Researcher: The target is the HigA family addiction module antidote protein: MQSKSHSTTGKKSGAPKKLAPIHPGEILLEDYMKPLGLSAHRLGLDLHVPANRIAAIVRGERAITADTAMRLARYFSNTSAQFWLNGQVHYDLEVARDELTANIEREVHPRSVAS

The starting minibinder is: MSEDLEEEIERIFESLWRRAREKGAPPGRLEEVRAIFARLRYLVRKRPGKRSSFSADAAGAREVRRLLFQLKWFLDD

The two are predicted to dock like this:
Amino acid sequence: MQSKSHSTTGKKSGAPKKLAPIHPGEILLEDYMKPLGLSAHRLGLDLHVPANRIAAIVRGERAITADTAMRLARYFSNTSAQFWLNGQVHYDLEVARDELTANIEREVHPRSVAS
Amino acid sequence: MSEDLEEEIERIFESLWRRAREKGAPPGRLEEVRAIFARLRYLVRKRPGKRSSFSADAAGAREVRRLLFQLKWFLDD
């Protein structure tokens, strides 16, 4: 069992919106799978999920669900299901913020605001 | 100047480590935090010319961003 999982967190500055938000699948690929030599096929076998699900997650095309997060946390025991879900929530909000903020702020007002 | 940045990373590590222990973080989480800081130290020491390398090393900057997000995700856990 690998007890020395790599974990990375990147922060980009200087270029507004030009960089894509970081999907937790990128964290899974770059900081967990690659350092340990794990393919999507191998990881899918070990997690008992289809390999194409892992492949889609690492490409940022599929969300990490609670089920997958729990399996990842069991397999990479230095992480938790909450860790993986925190990453997914952050990504979802970053994408939504870039696309939806102006419309939401126009249509929805804070409750009890006296302005 | 560059040695001051490495010292600042160590101060940040010790502060986060102490807080995580006080909150009762499990040993596996603490080990992962230590690994993240080891990677951050490596990336900072490896960078040539601290000012020019910021703008020229987009892959390195993205890796640092991934490391910082993982710290946040661990500490919000």

Modeller: All structures here are computed, and every verdict on binding is a prediction from a modelled interface, not a measurement.

Researcher: The first step makes two swaps in the binder, Phe74Asn and Asp77Glu. What happens?

Modeller: Predicted affinity decreases, so the starting design remains the template, our running best. Phe74 rests against the target's Phe83, while Asp77 hydrogen bonds to the target's Ser80 and touches Gln82. The variant has no reliable placement. Trading an aromatic ring for a small amide may cost hydrophobic contact, but the two effects aren't separated.

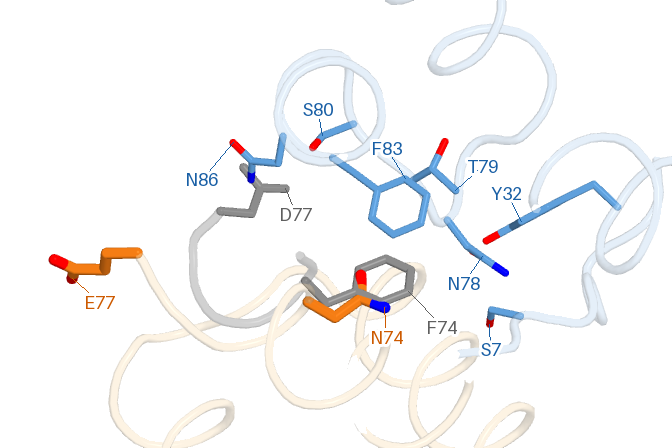
Phe74Asn and Asp77Glu laid onto the earlier pose near target Ser80 and Phe83, with old side chains gray, new ones orange and target residues blue. Here and below, any dashes link polar atoms that lie close in one sampled model; some don't hold up in repeat predictions, and the text doesn't count them.

Researcher: What about Glu63Asp with Leu67Arg?

Modeller: This pair underperforms in silico and is dropped. Glu63 lies near the target's Asp31, and aspartate keeps that like charge. Leu67, also on the third helix, has no lasting contact with the target. The variant's position is uncertain, and the contacts don't explain the loss.

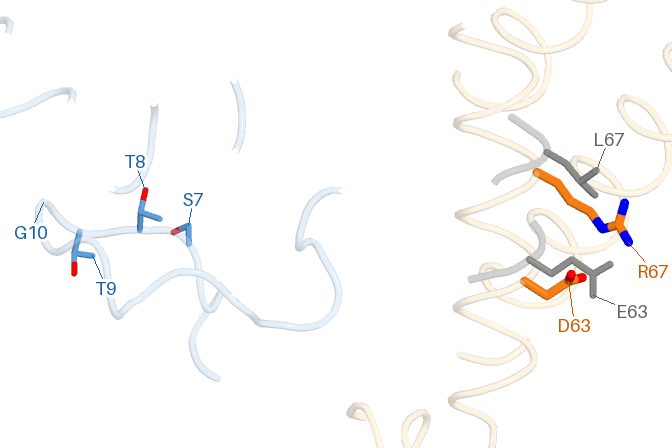
Glu63Asp and Leu67Arg with target Ser7, Thr8, Thr9 and Gly10.

Researcher: And Phe69Leu?

Modeller: It is predicted to boost binding and becomes the template. On the third helix, Phe69 touches the target's Ile22 and His90. Leucine keeps only Ile22, and the binder shifts. Perhaps the smaller hydrophobic side chain lets the helix settle more comfortably.

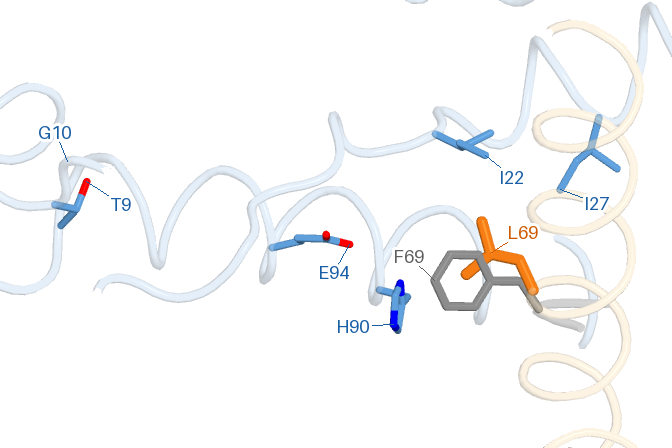
Phe69Leu with target Ile22, Ile27, His90 and Glu94.

Researcher: How does Gln70Met fare next door?

Modeller: Predicted affinity is about the same, so the template keeps glutamine. Gln70 lies against the target's Ile27 and Phe83 and hydrogen bonds to its Asp31 and Tyr32. Methionine gives up those bonds but packs against the same residues, plausibly an even trade of polar for nonpolar contact.

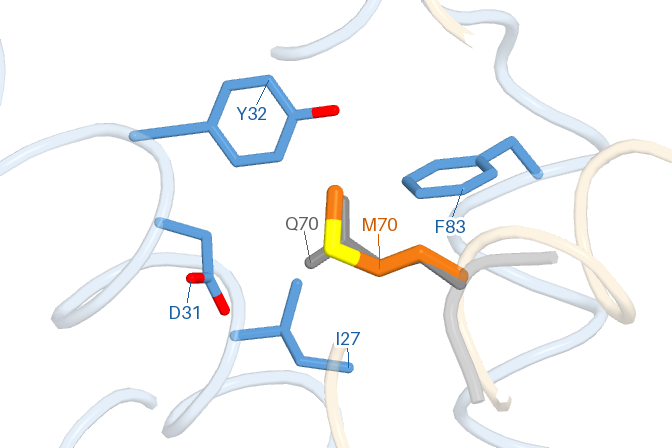
Gln70Met with target Ile27, Asp31, Tyr32 and Phe83.

Researcher: Suppose we combine Gly28Lys and Arg65Phe.

Modeller: Predicted affinity decreases sharply, and neither is kept. Gly28, in the second helix, just grazes the target's Asn78. Arg65 lies along the target's Leu19 and Ile22 and hydrogen bonds to the Ala20 backbone. No dependable pose emerges for the variant. Phenylalanine's ring cannot make that bond, and lysine may crowd the space beside glycine, so either could be responsible.

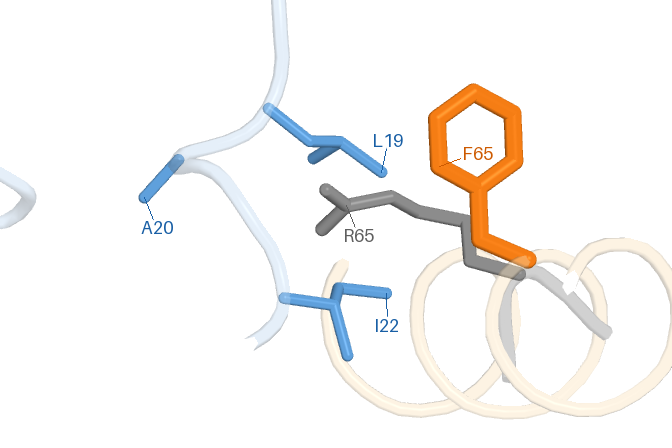
Arg65Phe with target Leu19, Ala20 and Ile22.

Researcher: What does Arg66His do alone?

Modeller: It is predicted to be very harmful, so arginine stays. Arg66 reaches across the target's Ile22, Glu26, Ile27 and Glu30 and forms a salt bridge with Asp31. With histidine, the binder has no convincing placement. This acidic patch probably needs a long, positive side chain, whereas histidine is shorter and mostly neutral.

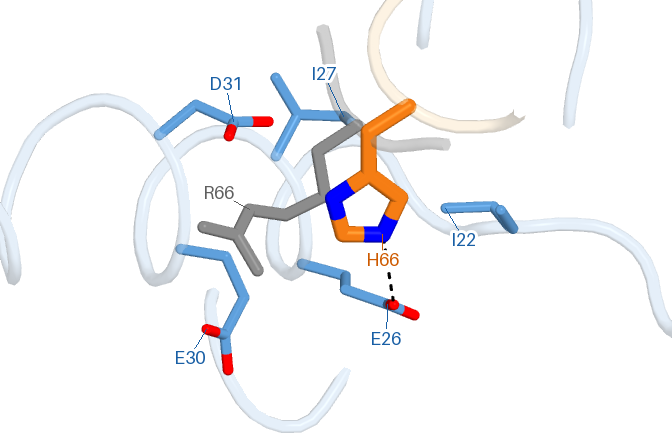
Arg66His with target Ile22, Glu26, Ile27, Glu30 and Asp31.

Researcher: Next come Arg65Glu and Trp73Thr.

Modeller: Predicted affinity is far lower, and the template stands. Trp73 covers the target's Pro24, Ile27, Phe83, Asn86 and Gly87, with a backbone hydrogen bond to Asn86. Threonine is probably too small for that surface, while glutamate reverses the charge beside the target's Ala20 backbone. The pose is unresolved, and neither swap can be singled out.

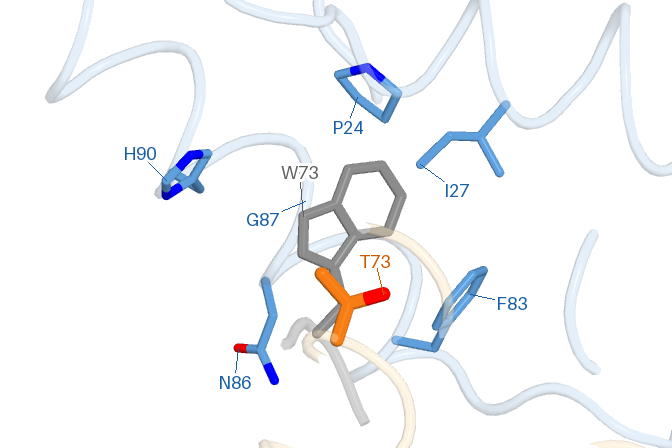
Trp73Thr with target Pro24, Ile27, Phe83, Asn86 and Gly87.

Researcher: And Trp73Asn by itself?

Modeller: That is predicted to diminish binding greatly, and it is discarded. Again no trustworthy pose appears, this time from changing position 73 alone. A small polar side chain presumably cannot replace a ring against the target's Ile27 and Phe83.

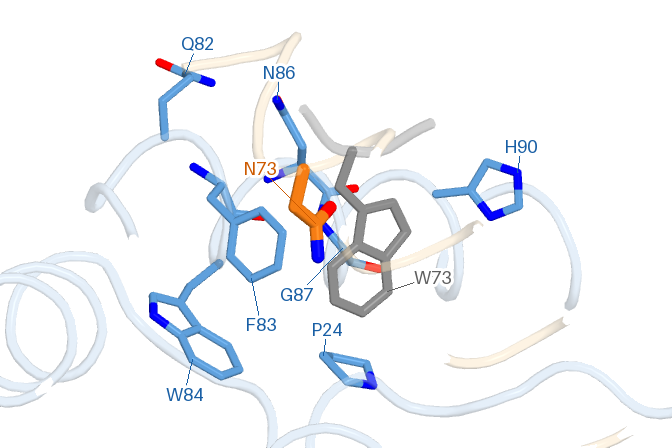
Trp73Asn laid onto the earlier pose near target Pro24, Phe83, Asn86 and Gly87.

Researcher: What comes of Gly28Met plus Arg66Tyr?

Modeller: The variant underperforms badly in silico and is set aside. Its placement is in doubt. Tyrosine has bulk but no positive charge for the target's Asp31, which fits the histidine result. Methionine may add crowding near the target's Asn78.

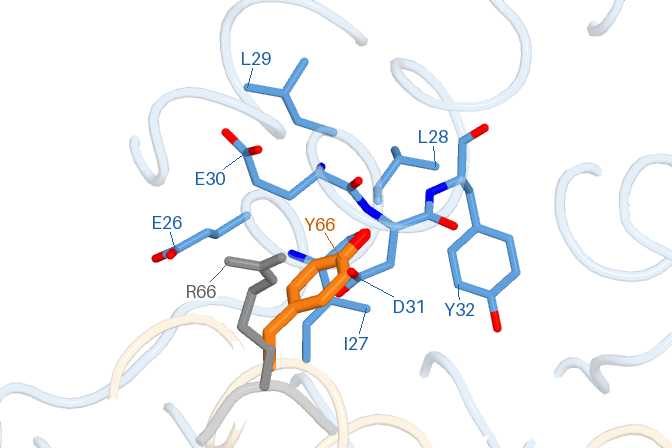
Arg66Tyr laid onto the earlier pose near target Glu26, Ile27, Glu30 and Asp31.

Researcher: How about Asp77Gln, at the binder's tip?

Modeller: It is predicted to be harmless, with no gain to carry forward. Like aspartate, glutamine hydrogen bonds to the target's Ser80 and touches Gln82. That suggests a polar group is enough here, even without negative charge.

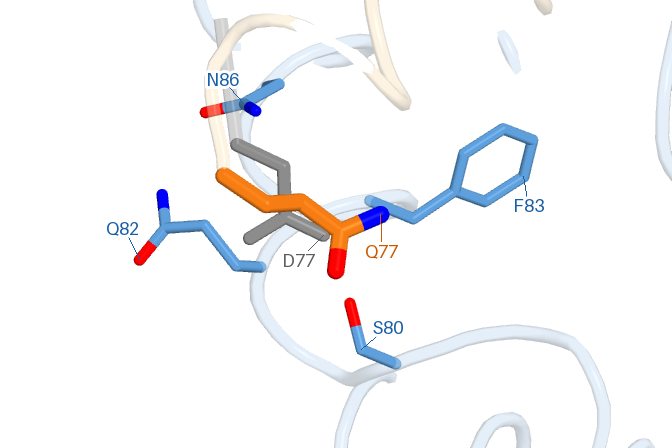
Asp77Gln with target Ser80, Gln82, Phe83 and Asn86.

Researcher: What if Glu32Asp accompanies Arg66Gln?

Modeller: Predicted affinity decreases steeply, so both are left behind. Glu32, on the second helix, hydrogen bonds to the target's Tyr32 and rests against Asn78, and aspartate may fall short of them. Glutamine cannot keep the salt bridge to the target's Asp31. With no settled pose the blame is uncertain, though every replacement of Arg66 has come with a large predicted loss.

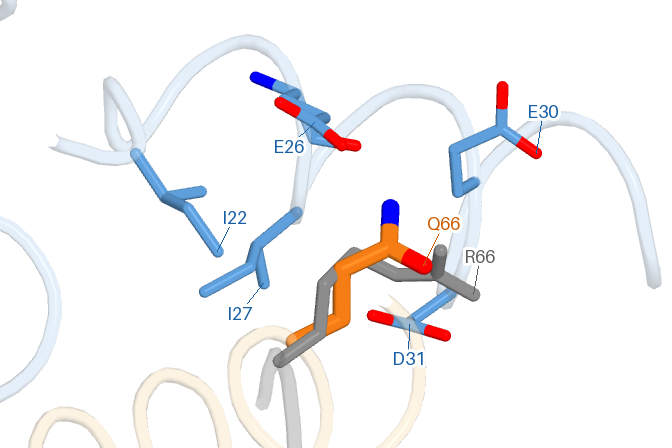
Arg66Gln laid onto the earlier pose near target Glu26, Ile27, Glu30 and Asp31.

Researcher: And Arg65Gln together with Asp77Gln?

Modeller: Predicted affinity is essentially unchanged, as is the template. Gln77 again bonds to the target's Ser80. Gln65 loses the hydrogen bond to the target's Ala20 backbone and only brushes Leu19 and Ile22. Those contacts therefore seem dispensable here, and their loss alone is unlikely to explain the earlier drops involving position 65.

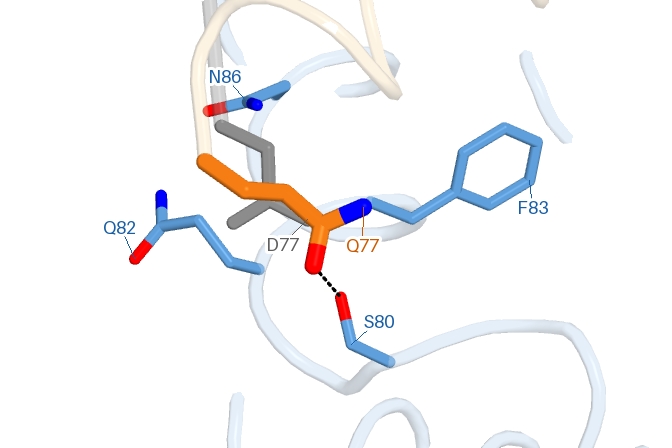
Asp77Gln with target Ser80, Gln82, Phe83 and Asn86.

Researcher: Now take Phe37Tyr with Trp73Phe.

Modeller: Predicted affinity increases greatly, and both join Leu69 in the template. Phe73 gives up the target's Pro24 and gains His90, keeping Ile27, Phe83, Asn86, Gly87 and the backbone hydrogen bond. Elsewhere, the binder's Arg29 and Glu32 gain hydrogen bonds to the target's Asn78, and Leu69 reaches His90. A smaller ring may seat the binder better. Position 37, in the second helix, has no steady target contact before or after, but could act through the fold, so the credit belongs to the pair.

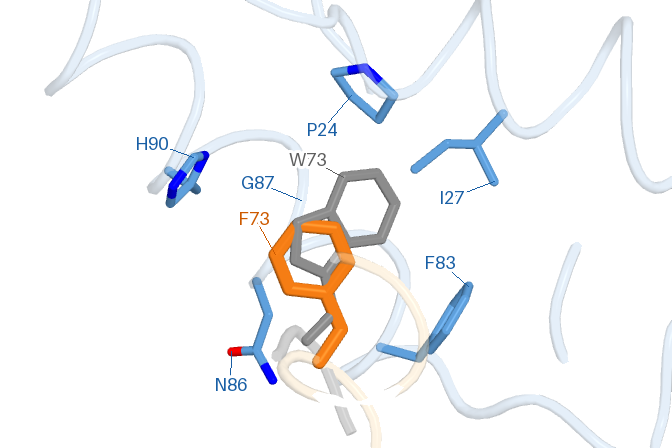
Trp73Phe with target Pro24, Ile27, Phe83, Asn86, Gly87 and His90.

Researcher: What do Arg65Gln and Leu69Trp do on this template?

Modeller: They are predicted to diminish binding severely and aren't kept. Gln65 retains the bond to the target's Ala20 backbone. Trp69 keeps the target's Ile22, leaves His90 and spreads onto Pro24, Ile27, Phe83 and Gly87. Meanwhile, the binder's Arg29 and Glu32 lose their bonds to the target's Asn78 and Tyr32, respectively. Since Gln65 was tolerated earlier, tryptophan is the likelier cause, perhaps by intruding on the surface Phe73 uses.

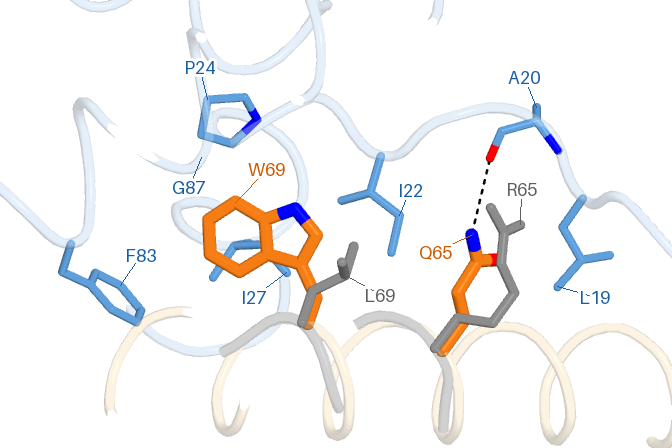
Arg65Gln and Leu69Trp with target Ala20, Ile22, Ile27 and Phe83.

Researcher: What is the effect of Asp76Ala?

Modeller: Predicted affinity holds about level, and aspartate stays. At the end of the third helix, Asp76 skims the target's Gln82 and Asn86, and alanine skims only Asn86. The binder's Arg29 gains packing against the target's Asn78, while Arg66 loses a salt bridge to the target's Glu26. Position 76 seems peripheral.

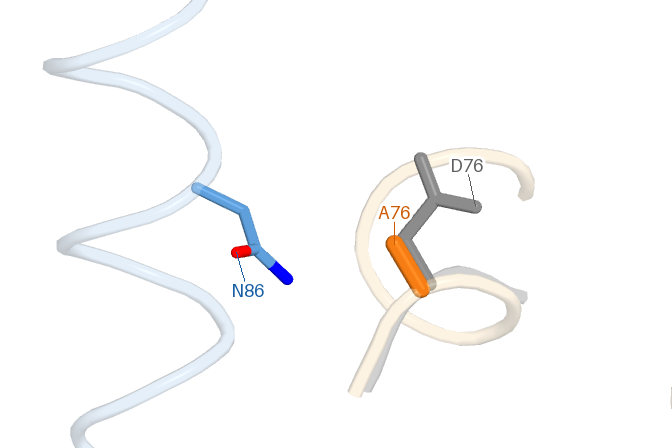
Asp76Ala with target Asn86.

Researcher: And Arg29Ser with Leu69Met?

Modeller: Predicted affinity is much lower, so the template is retained. Serine loses Arg29's hydrogen bond to the target's Asn78 backbone, probably for lack of reach. Methionine keeps the target's Ile22 but not His90. The binder's Arg62 gains packing against the target's Glu26, evidently too little to compensate. Either swap could account for the drop.

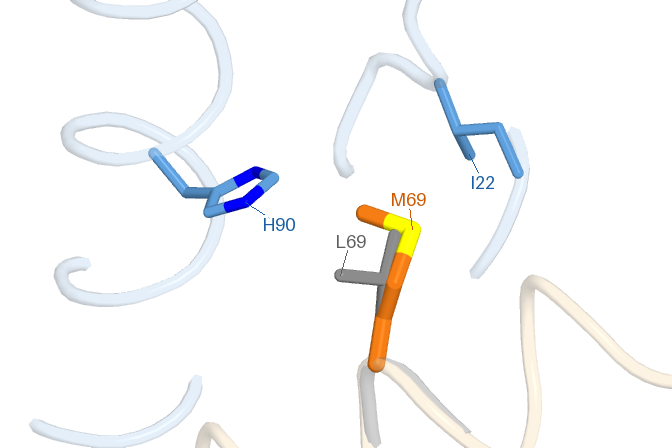
Leu69Met with target Ile22 and His90.

Researcher: What happens with Gln70Met and Asp77Glu together?

Modeller: The pair outperforms the template in silico and is adopted. Met70 again trades hydrogen bonds for packing across the target's Ile27, Asp31, Tyr32 and Phe83. Glu77 keeps the bond to the target's Ser80, and the binder's Arg65 gains a salt bridge to the target's Glu94. Methionine alone made no difference on an earlier template, so the gain may come from glutamate, the combination or the new surroundings. It also points to Phe74Asn as the likelier problem in the first step.

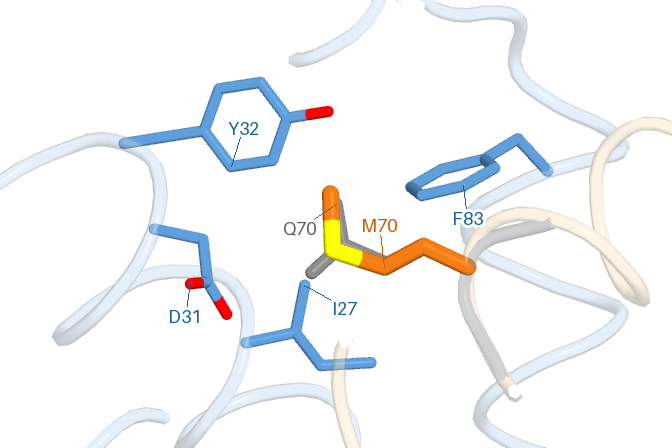
Gln70Met with target Ile27, Asp31, Tyr32 and Phe83.

Researcher: Which design comes out best overall?

Modeller: This last one, carrying Phe37Tyr, Phe69Leu, Gln70Met, Trp73Phe and Asp77Glu. Its modelled interface is confident, and its predicted affinity is far higher than the starting design's. The sequence is: MSEDLEEEIERIFESLWRRAREKGAPPGRLEEVRAIYARLRYLVRKRPGKRSSFSADAAGAREVRRLLLMLKFFLDE

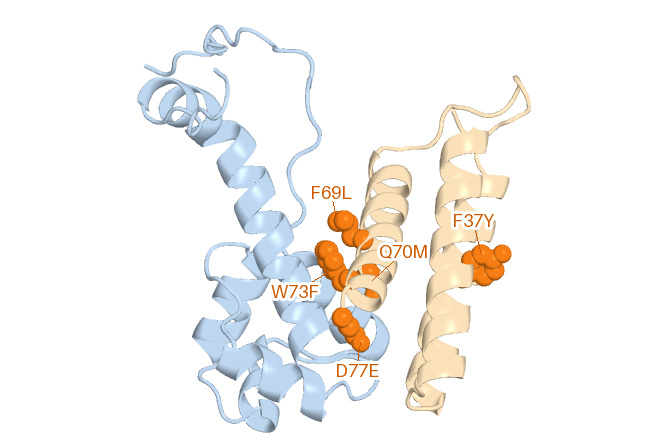
The whole final complex, with the target pale blue, the binder pale orange and side chains that differ from the start as orange spheres.

Researcher: So what does this target want from a binder?

Modeller: The predictions favor a third helix that lays well-sized hydrophobic side chains over the target's Ile22, Ile27, Phe83 and His90: leucine at 69, methionine at 70 (where glutamine also serves), and phenylalanine at 73 and 74. Beside these, they favor Arg66 against the target's acidic patch of Glu26, Glu30 and Asp31.

Around that core, the best design uses long polar side chains. Its Arg62 pairs with the target's Glu26 and Arg65 with Glu94, while its Arg29 and Glu32 hold the target's Asn78 and Tyr32. Position 77 accepts an acid or amide that can bond to the target's Ser80, and 76 looks permissive.

The predictions argue most clearly against replacing Arg66 with an uncharged residue or putting a small polar one at 73. With less certainty, they disfavor large rings at 69, losing the ring at 74, shortening 29 or 32, adding bulk at 28, and phenylalanine or glutamate at 65.